# Changing an antibody's interface with a Pseudomonas TetR regulator

The starting design was an antibody Fv modelled against a largely helical, acidic face of a TetR family transcriptional regulator from Pseudomonas.

Target sequence: MAFDRTQQLEQALLAVIAAATKMGVSSDALCAEAVGGLMADRNWQWSLSEHKHGAADEIEEALTKYLLAGVAKSPPTYRESPLL

Starting design: VH: DVQLQESGPSLVKPSQTLSLTCSVTGDSVTRGLWSWIRKFPGNRLEYMGYVLDDGDTYYNPSLKSRISITRDTSKNQYYLDLNSVTTEDTATYYCANGKGSYWGQGTLVTVSA VL: DIVLTQSPATLSVTPGNSVSLSCRASQSVDVFLHWYQQKSHESPRLLIKYASARYSGIPSRFSGSGSGTDFTLSINSVETEDFGMYFCQQSLYEPFTFGGGTKLEIK

Structure prediction before any mutation:
């Protein structure tokens, strides 16, 4: 199903980011180079101009998720009110 | 095409909770990242927080524990609750897809006695 | 917090001339810098993403450049519809932040 494939691709991207950091490459540097390459047409033969914005957005979102998981999240409000 | 529309009260009294709804069409709130952003008088923009597709949230530390962002996937909506408001919370509130790719029209909320 | 300093605060221009708007970050945001236009009583409109990528439907007279800490939005041959506020935003380090804006107005 298309939803399953989207989740699989996102998890694969997160795993590559995590593996790169284990190998000593910072996640923000890795993702900045990838986004920069998509925008600057760095002779990546498989890169298509029509997909560069969408691909860059996926990299940015994955980086956001990766960094959020690696730091303490903002604490939930200890006085949360349900919507009424 | 993704469209977002804010709804809620335009006037809130100090110490009350400001509650806003963002209604989304053209995409699912279960995908990506969904934000609240506000613009104060004087053109200062503040990123308030977001909810991710897995339900995890981030809140700007400037709002401390006053903010809550939740969603209802069956209605394709997400919500802002801001507790204990003061006149300093008077602003135009926007919901936005991602970190600002698509914005709602904005709703002015005035906090006054 | 990463501070984005936009200059000038106000830029007066005759339609047909070209302008450049500056955004300077207090620390590197790599390419995670975006430009928005906001006209009176309207929502912000995304112009440029990732420093240099024009968003869908944005006229080619808009272009962005820079990386790291120094970023420029250029408008070639300003049209009357271009007057309004311009904001930069960084999306790398939380809290994500906006610049203070540049007002583009008719001379």
């Amino acid at each position: 199903m298309a939803f399953d494939r989207t989740q699989q691709l996102e998890q694969a991207l997160l795993a590559v980011i995590a593996a790169a950091t284990k190998m000593g490459v910072s996640s923000d540097a890795l993702c900045a180079e990838a986004v920069g390459g998509l925008m600057a047409d760095r002779n990546w033969q498989w890169s298509l101009s029509e997909h560069k914005h969408g691909a860059a957005d996926e990299i940015e979102e994955a980086l956001t998720k990766y960094l959020l998981a690696g730091v303490a999240k903002s604490p939930p409000t200890y006085r949360e009110s349900p919507l009424l | 095409d993704v469209q977002l529309q804010e709804s809620g009260p335009s006037l809130v009294k100090p110490s009350q909770t400001l509650s806003l709804t963002c209604s989304v069409t053209g995409d699912s709130v279960t995908r990506g990242l969904w934000s609240w952003i506000r613009k104060f008088p004087g053109n200062r923009l503040e990123y308030m927080g977001y909810v991710l597709d897995d339900g995890d949230t981030y809140y700007n530390p400037s709002l401390k524990s006053r903010i809550s962002i939740t969603r209802d996937t069956s209605k394709n909506q997400y919500y802002l609750d801001l507790n204990s408001v003061t006149t300093e919370d008077t602003a135009t509130y926007y919901c936005a897809n991602g970190k600002g790719s698509y914005w709602g029209q904005g709703t002015l909320v005035t906090v006054s006695a | 917090d990463i501070v984005l300093t936009q200059s000038p605060a106000t830029l007066s221009v005759t339609p047909g001339n070209s302008v450049s708007l500056s955004c300077r970050a207090s620390q590197s945001v790599d390419v995670f810098l975006h430009w928005y236009q906001q006209k009176s009583h309207e929502s912000p409109r995304l112009l440029i993403k990732y420093a240099s990528a024009r968003y869908s439907g944005i006229p080619s007279r808009f272009s962005g450049s820079g990386s790291g800490t120094d970023f420029t939005l250029s408008i070639n041959s300003v049209e009357t519809e271009d007057f309004g506020m311009y904001f930069c935003q960084q999306s790398l380090y939380e809290p994500f932040t906006f610049g203070g804006g540049t007002k583009l107005e008719i001379k």

Every structure and outcome here was computed, and none was measured. Numbering runs sequentially along each chain. Antibody residues are marked VH or VL, and all others belong to the target.

VL F32 and VL Y50 lay against the target around V35 and E60, while VL H34, VL Y50 and VL S91 hydrogen bonded to E60. VL K49 formed a salt bridge with D57. VH covered the stretch from E60 to L68, where VH D53 paired with K65 but sat close to the like charges of E10 and E61.

## Trial 1: VH Y58S and VL F32S

Putting serine in place of VH Y58 and VL F32 was predicted to be very damaging. VH Y58 had rested on L68, and VL F32 on C31, A32, V35, E60 and L63. The variant could not be placed reliably, perhaps because serine is too small to cover those surfaces.

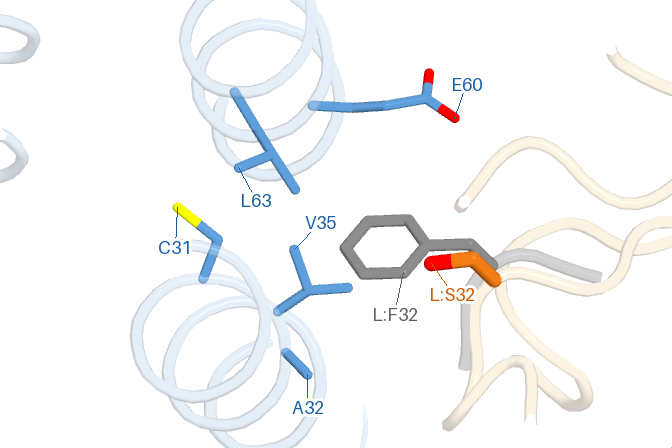
VL F32S overlaid on the parent's pose near target C31, A32, V35, E60 and L63, with the old side chain gray, the new one orange and target residues blue. The close-ups each come from a single predicted structure, whose polar contacts are dashed; only those that persist from model to model count as bonds in the text.

## Trial 2: VL Y50L and VL R54T

With VL Y50L and VL R54T, the Fv was predicted to bind much more weakly, and its position was uncertain. VL Y50 had combined packing around V35 and M39 with hydrogen bonds to A56, D57 and E60, bonds a leucine side chain cannot make. VL R54 had bonded to H53 through its backbone, so the tyrosine seems the likelier loss.

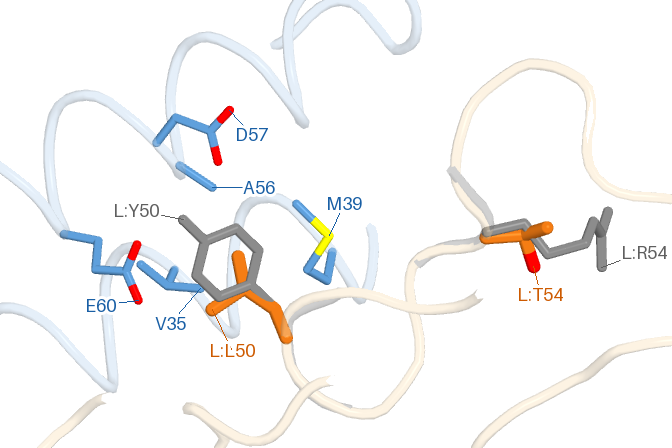
VL Y50L and VL R54T overlaid on the parent's pose, with target V35, M39, A56, D57 and E60.

## Trial 3: VH Y58R and VL F32N

VH Y58R with VL F32N was expected to reduce affinity sharply. No dependable pose emerged. Polar side chains were probably poor substitutes for rings that had covered L68 and the mostly nonpolar patch around V35.

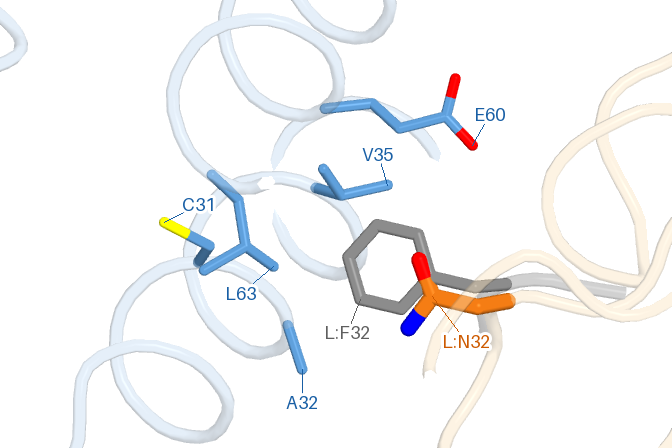
VL F32N overlaid on the parent's pose, with target C31, A32, V35, E60 and L63.

## Trial 4: VH L33I and VL V31A

The pairing of VH L33I and VL V31A was predicted to be very harmful, leaving the binding geometry unresolved. VH L33 had only grazed E61 and T64, and VL V31 had leaned on V35. These modest contacts do not explain so large an effect.

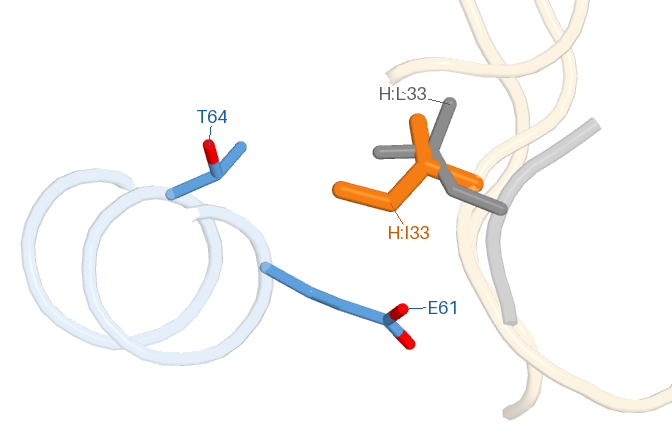
VH L33I beside target E61 and T64.

## Trial 5: VH L33Q and VL S91N

Introducing VH L33Q and VL S91N gave much weaker predicted binding and no trustworthy pose. VH L33 had made little contact, but VL S91 had bonded to E60, where the larger asparagine may have fitted poorly. The starting design remained the parent sequence.

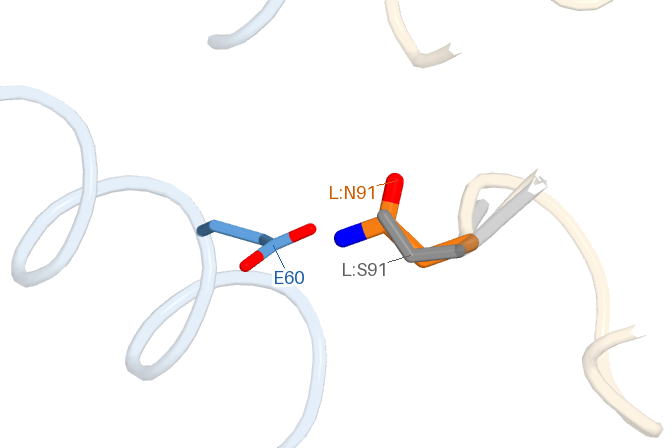
VL S91N overlaid on the parent's pose beside target E60.

## Trial 6: VH G98R, VH K99R and VL Y93R

Arginines at VH G98, VH K99 and VL Y93 were predicted to be advantageous. In a shifted pose, VH R98 formed a salt bridge with E60 and a hydrogen bond with T64, where glycine had made no lasting contact. VH R99 exchanged the lysine's contacts with E60 and T64 for salt bridges with D57, E58 and E61. VL R93 turned a hydrogen bond with D28 into a salt bridge.

Positive charge plausibly suited this acidic surface, though no single change can take the credit. All three entered the parent sequence.

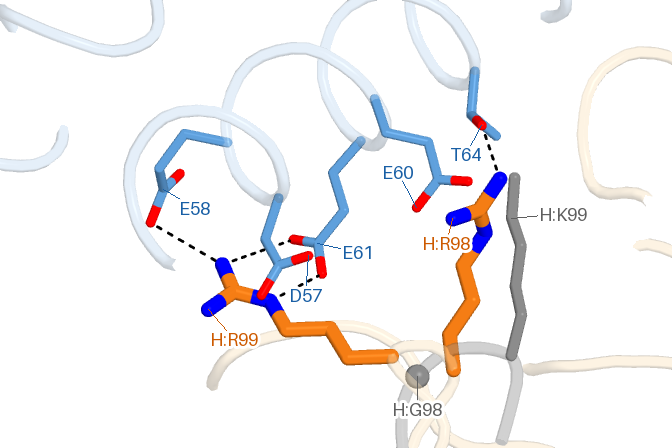
VH G98R and VH K99R with target D57, E58, E60, E61 and T64, the old binder overlaid on the new pose.

## Trial 7: VH R98H and VL R54Y

VH R98H plus VL R54Y was predicted to be severely damaging, with no reliable placement. Histidine is shorter than arginine and mostly neutral, so it probably could not keep the salt bridge to E60. The VL change may also have disturbed the backbone bond to H53.

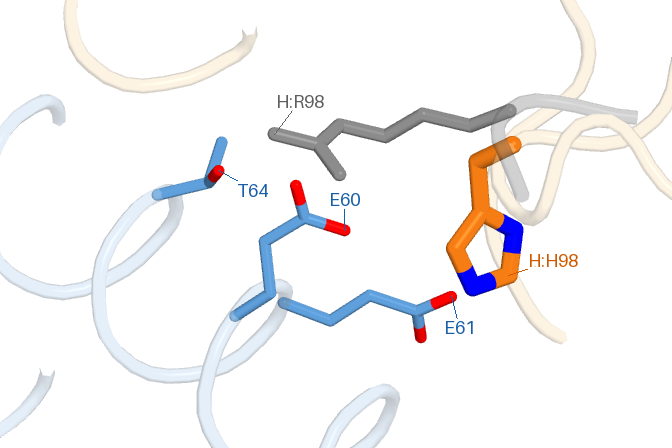
VH R98H overlaid on the parent's pose, with target E60, E61 and T64.

## Trial 8: VL V31I and VL Y50R

Combining VL V31I and VL Y50R was expected to reduce affinity greatly. Both original residues had touched V35, and the new contacts could not be established. Although arginine complements nearby D57 and E60 in charge, it may have lacked the shape to replace tyrosine.

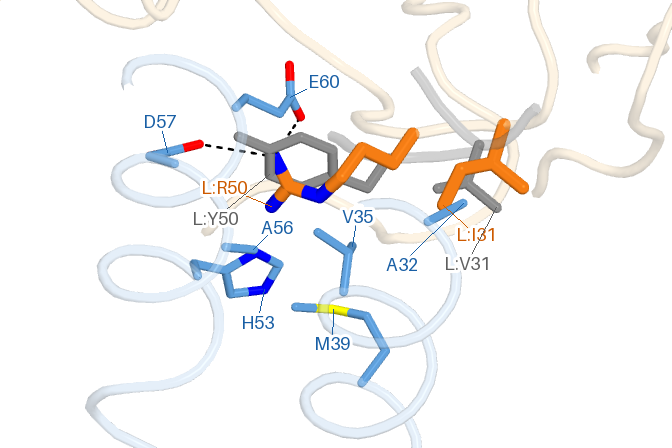
VL Y50R and VL V31I among target A32, V35, M39, H53, A56, D57 and E60.

## Trial 9: VH L33F and VL D30Y

Carrying VH L33F and VL D30Y, the design was predicted to bind much more tightly. VH F33 settled against E61 and K65, which leucine had only brushed. VL Y30 covered D28, A29 and A32, where aspartate had packed only against A32.

The pose moved, and VL H34 and VL K49 lost their bonds to E60. Broader aromatic packing, and one less negative charge near an acidic surface, may have outweighed those losses. Both changes were carried forward.

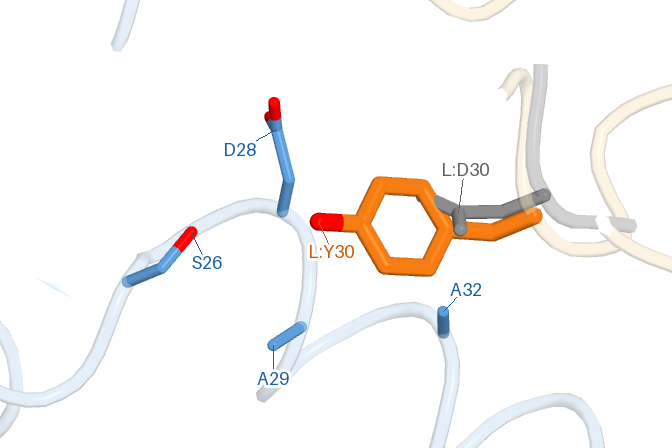
VL D30Y beside target S26, D28, A29 and A32.

## Trial 10: VL F32M, VL Y50R and VL R93K

Together, VL F32M, VL Y50R and VL R93K were predicted to be highly harmful. VL K93 kept the salt bridge with D28, and VL R50 paired with D57 and E60. However, VL M32 lost the ring's contacts with C31 and L63, and in the altered pose VH R98 and VL K49 lost their bridges to E60 and D57. The new arginine seems to have displaced existing charge pairs.

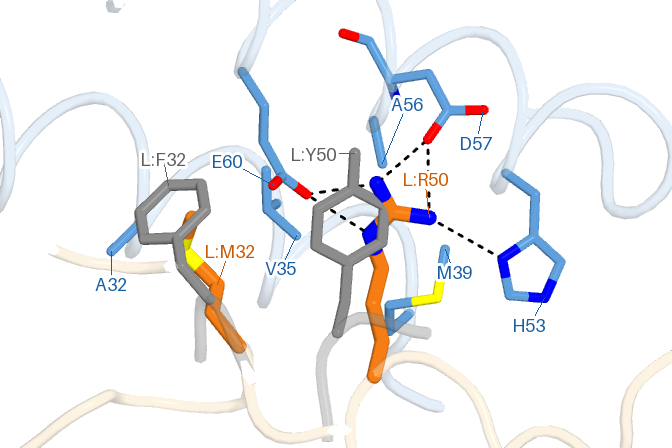
VL Y50R and VL F32M among target A32, V35, M39, H53, A56, D57 and E60.

## Trial 11: VH Y50N, VL K49Y and VL A53L

The variant with VH Y50N, VL K49Y and VL A53L was predicted to bind far more weakly and had no clear pose. It gave up the VH ring that lay on T64 and the VL charge that paired with D57. Leucine may also have crowded M39 and H53, where alanine had fitted.

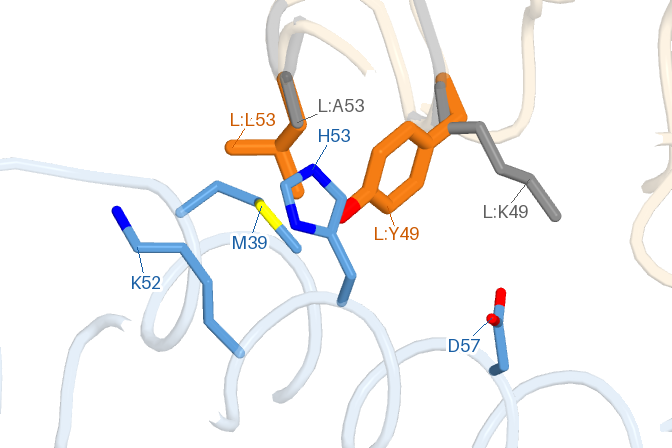
VL K49Y and VL A53L overlaid on the parent's pose, with target M39, K52, H53 and D57.

## Trial 12: VH Y50D and VL F32H

VH Y50D and VL F32H were jointly expected to reduce affinity. VH D50 lost the contact with T64, while VL H32 gained a hydrogen bond to E60 but let go of C31 and L63. As the pose shifted, VH R98 lost its salt bridge and VL Y30 some of its packing. The new bond apparently could not compensate.

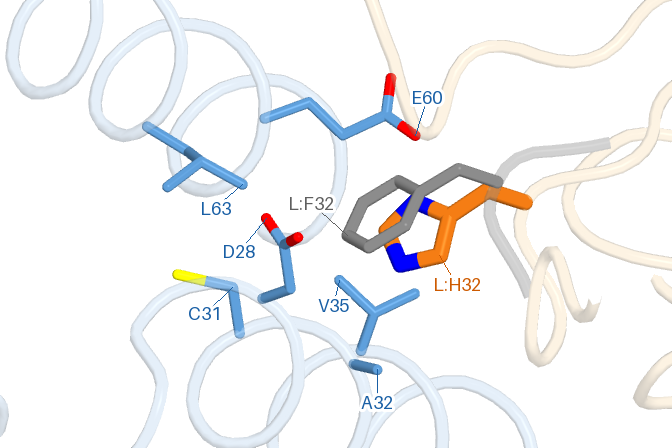
VL F32H among target D28, C31, A32, V35, E60 and L63.

## Trial 13: VL F32Y, VL S52T and VL S91Y

The set of VL F32Y, VL S52T and VL S91Y was predicted to be strongly damaging. VL Y32 bonded to the backbone of C31 and A32 but no longer packed against C31 or L63. VL Y91 touched E60 without the serine's hydrogen bond, VL T52 came to skim M39, and VL R54 lost its bond to H53. Extra bulk near E60 may have spoiled a close fit.

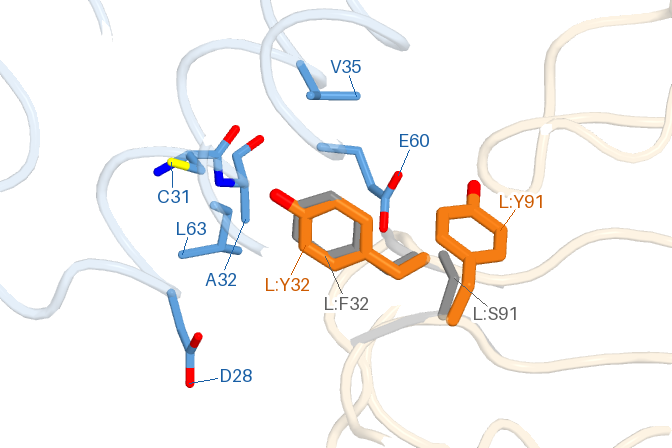
VL F32Y and VL S91Y with target D28, C31, A32, V35, E60 and L63.

## Trial 14: VH L52D and VH D53N

The neighbouring changes VH L52D and VH D53N were expected to enhance affinity. VH L52 had packed against K65 and L68, whereas VH D52 formed a salt bridge with K65. VH N53 gave up the aspartate's own bridge and hydrogen bonded to both K65 and E10. VH D54 also paired with K65, though it came close to E10.

Moving the charge by one position probably kept K65 engaged while relieving repulsion at VH position 53. Both changes joined the parent sequence.

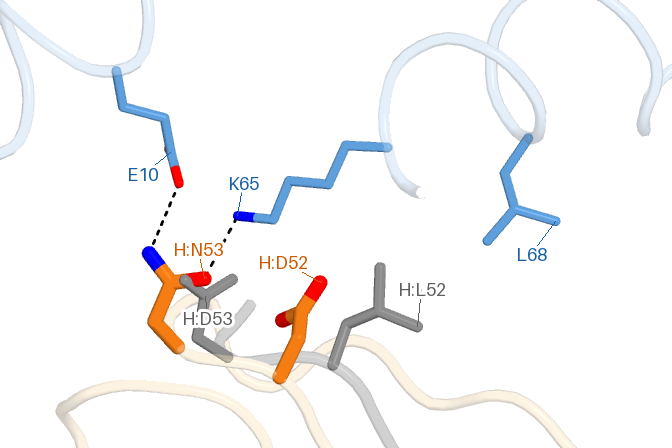
VH L52D and VH D53N with target E10, K65 and L68.

## Trial 15: VL S91T, VL L92I and VL F96I

VL S91T, VL L92I and VL F96I were predicted to be tolerated, with no clear gain. VL T91 kept the hydrogen bond to E60, presumably through its hydroxyl. VL I92 loosened the contact with D28, and VL I96 lost a faint one with T64, suggesting neither was essential. The parent sequence was retained.

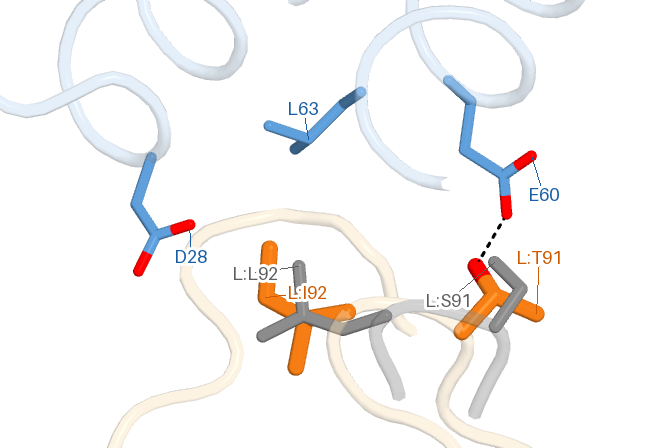
VL S91T and VL L92I near target D28, E60 and L63.

## Trial 16: VH G100S and VL E94P

VH G100S with VL E94P was predicted to be harmless, leaving affinity about level. Neither glycine nor serine at VH position 100 engaged the target steadily, and VL P94 rested on L68 as the glutamate had. Neither change was kept.

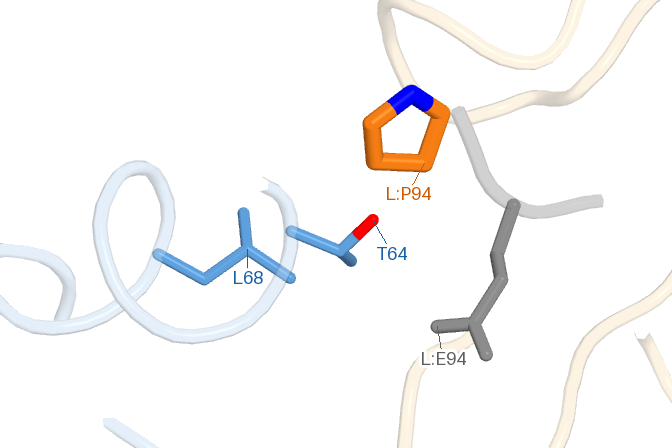
VL E94P near target T64 and L68.

## Trial 17: VL Y30K and VL Y50L

With VL Y30K and VL Y50L, predicted binding was much weaker and the pose was in doubt. Losing the ring over D28, A29 and A32, along with the hydrogen bonds of VL Y50 around D57 and E60, is a likely reason.

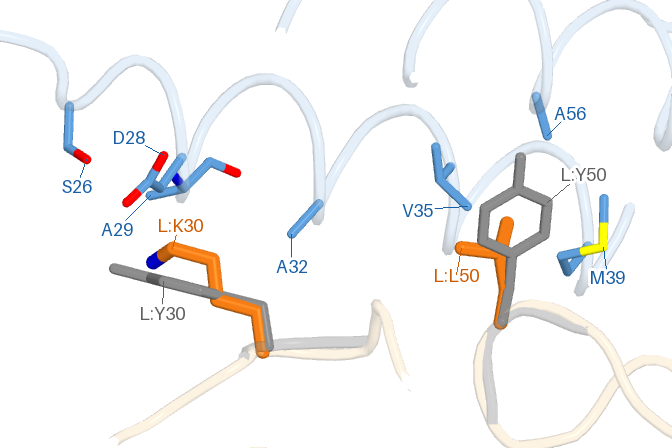
VL Y30K and VL Y50L overlaid on the parent's pose, with target S26, D28, A29, A32, V35, M39 and A56.

## The final design

The best design came from trial 14 and was predicted to bind much more tightly than the start, with a confidently modelled interface. It carried L33F, L52D, D53N, G98R and K99R in VH, and D30Y and Y93R in VL.

Final design: VH: DVQLQESGPSLVKPSQTLSLTCSVTGDSVTRGFWSWIRKFPGNRLEYMGYVDNDGDTYYNPSLKSRISITRDTSKNQYYLDLNSVTTEDTATYYCANRRGSYWGQGTLVTVSA VL: DIVLTQSPATLSVTPGNSVSLSCRASQSVYVFLHWYQQKSHESPRLLIKYASARYSGIPSRFSGSGSGTDFTLSINSVETEDFGMYFCQQSLREPFTFGGGTKLEIK

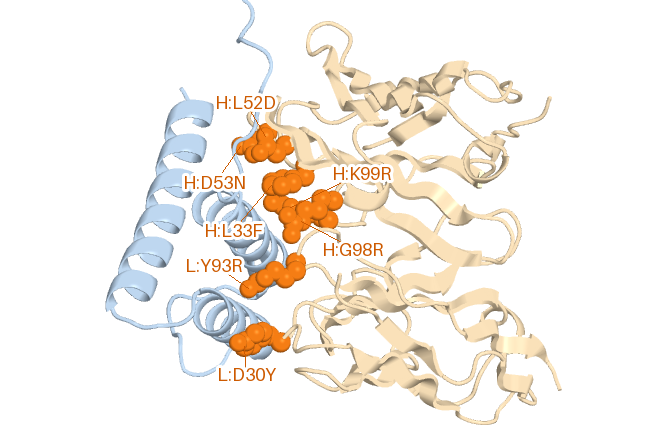
The final complex, with the target pale blue, the binder pale orange and side chains that differ from the start as orange spheres.

## What this target wants

The predictions favored matching charge locally. Arginines at VH 98 and VH 99, with VL K49, met the acidic run of D57, E58, E60 and E61, and VL R93 met D28. Target K65 suited aspartates at VH 52 and VH 54, with neutral VH N53 reaching E10.

They also favored aromatic packing: VH F33 against E61 and K65, VL Y30 over D28, A29 and A32, VL F32 reaching C31 and L63, and VL Y50 linking V35 and M39 to the acids. At VL 91, a small hydroxyl side chain, serine or threonine, suited E60.

The clearest thing to avoid was replacing VL F32 or VL Y50. Every variant that did so was predicted to bind more weakly, even when it made new salt bridges or hydrogen bonds. Because changes always came in groups, each preference at a single position remains an inference.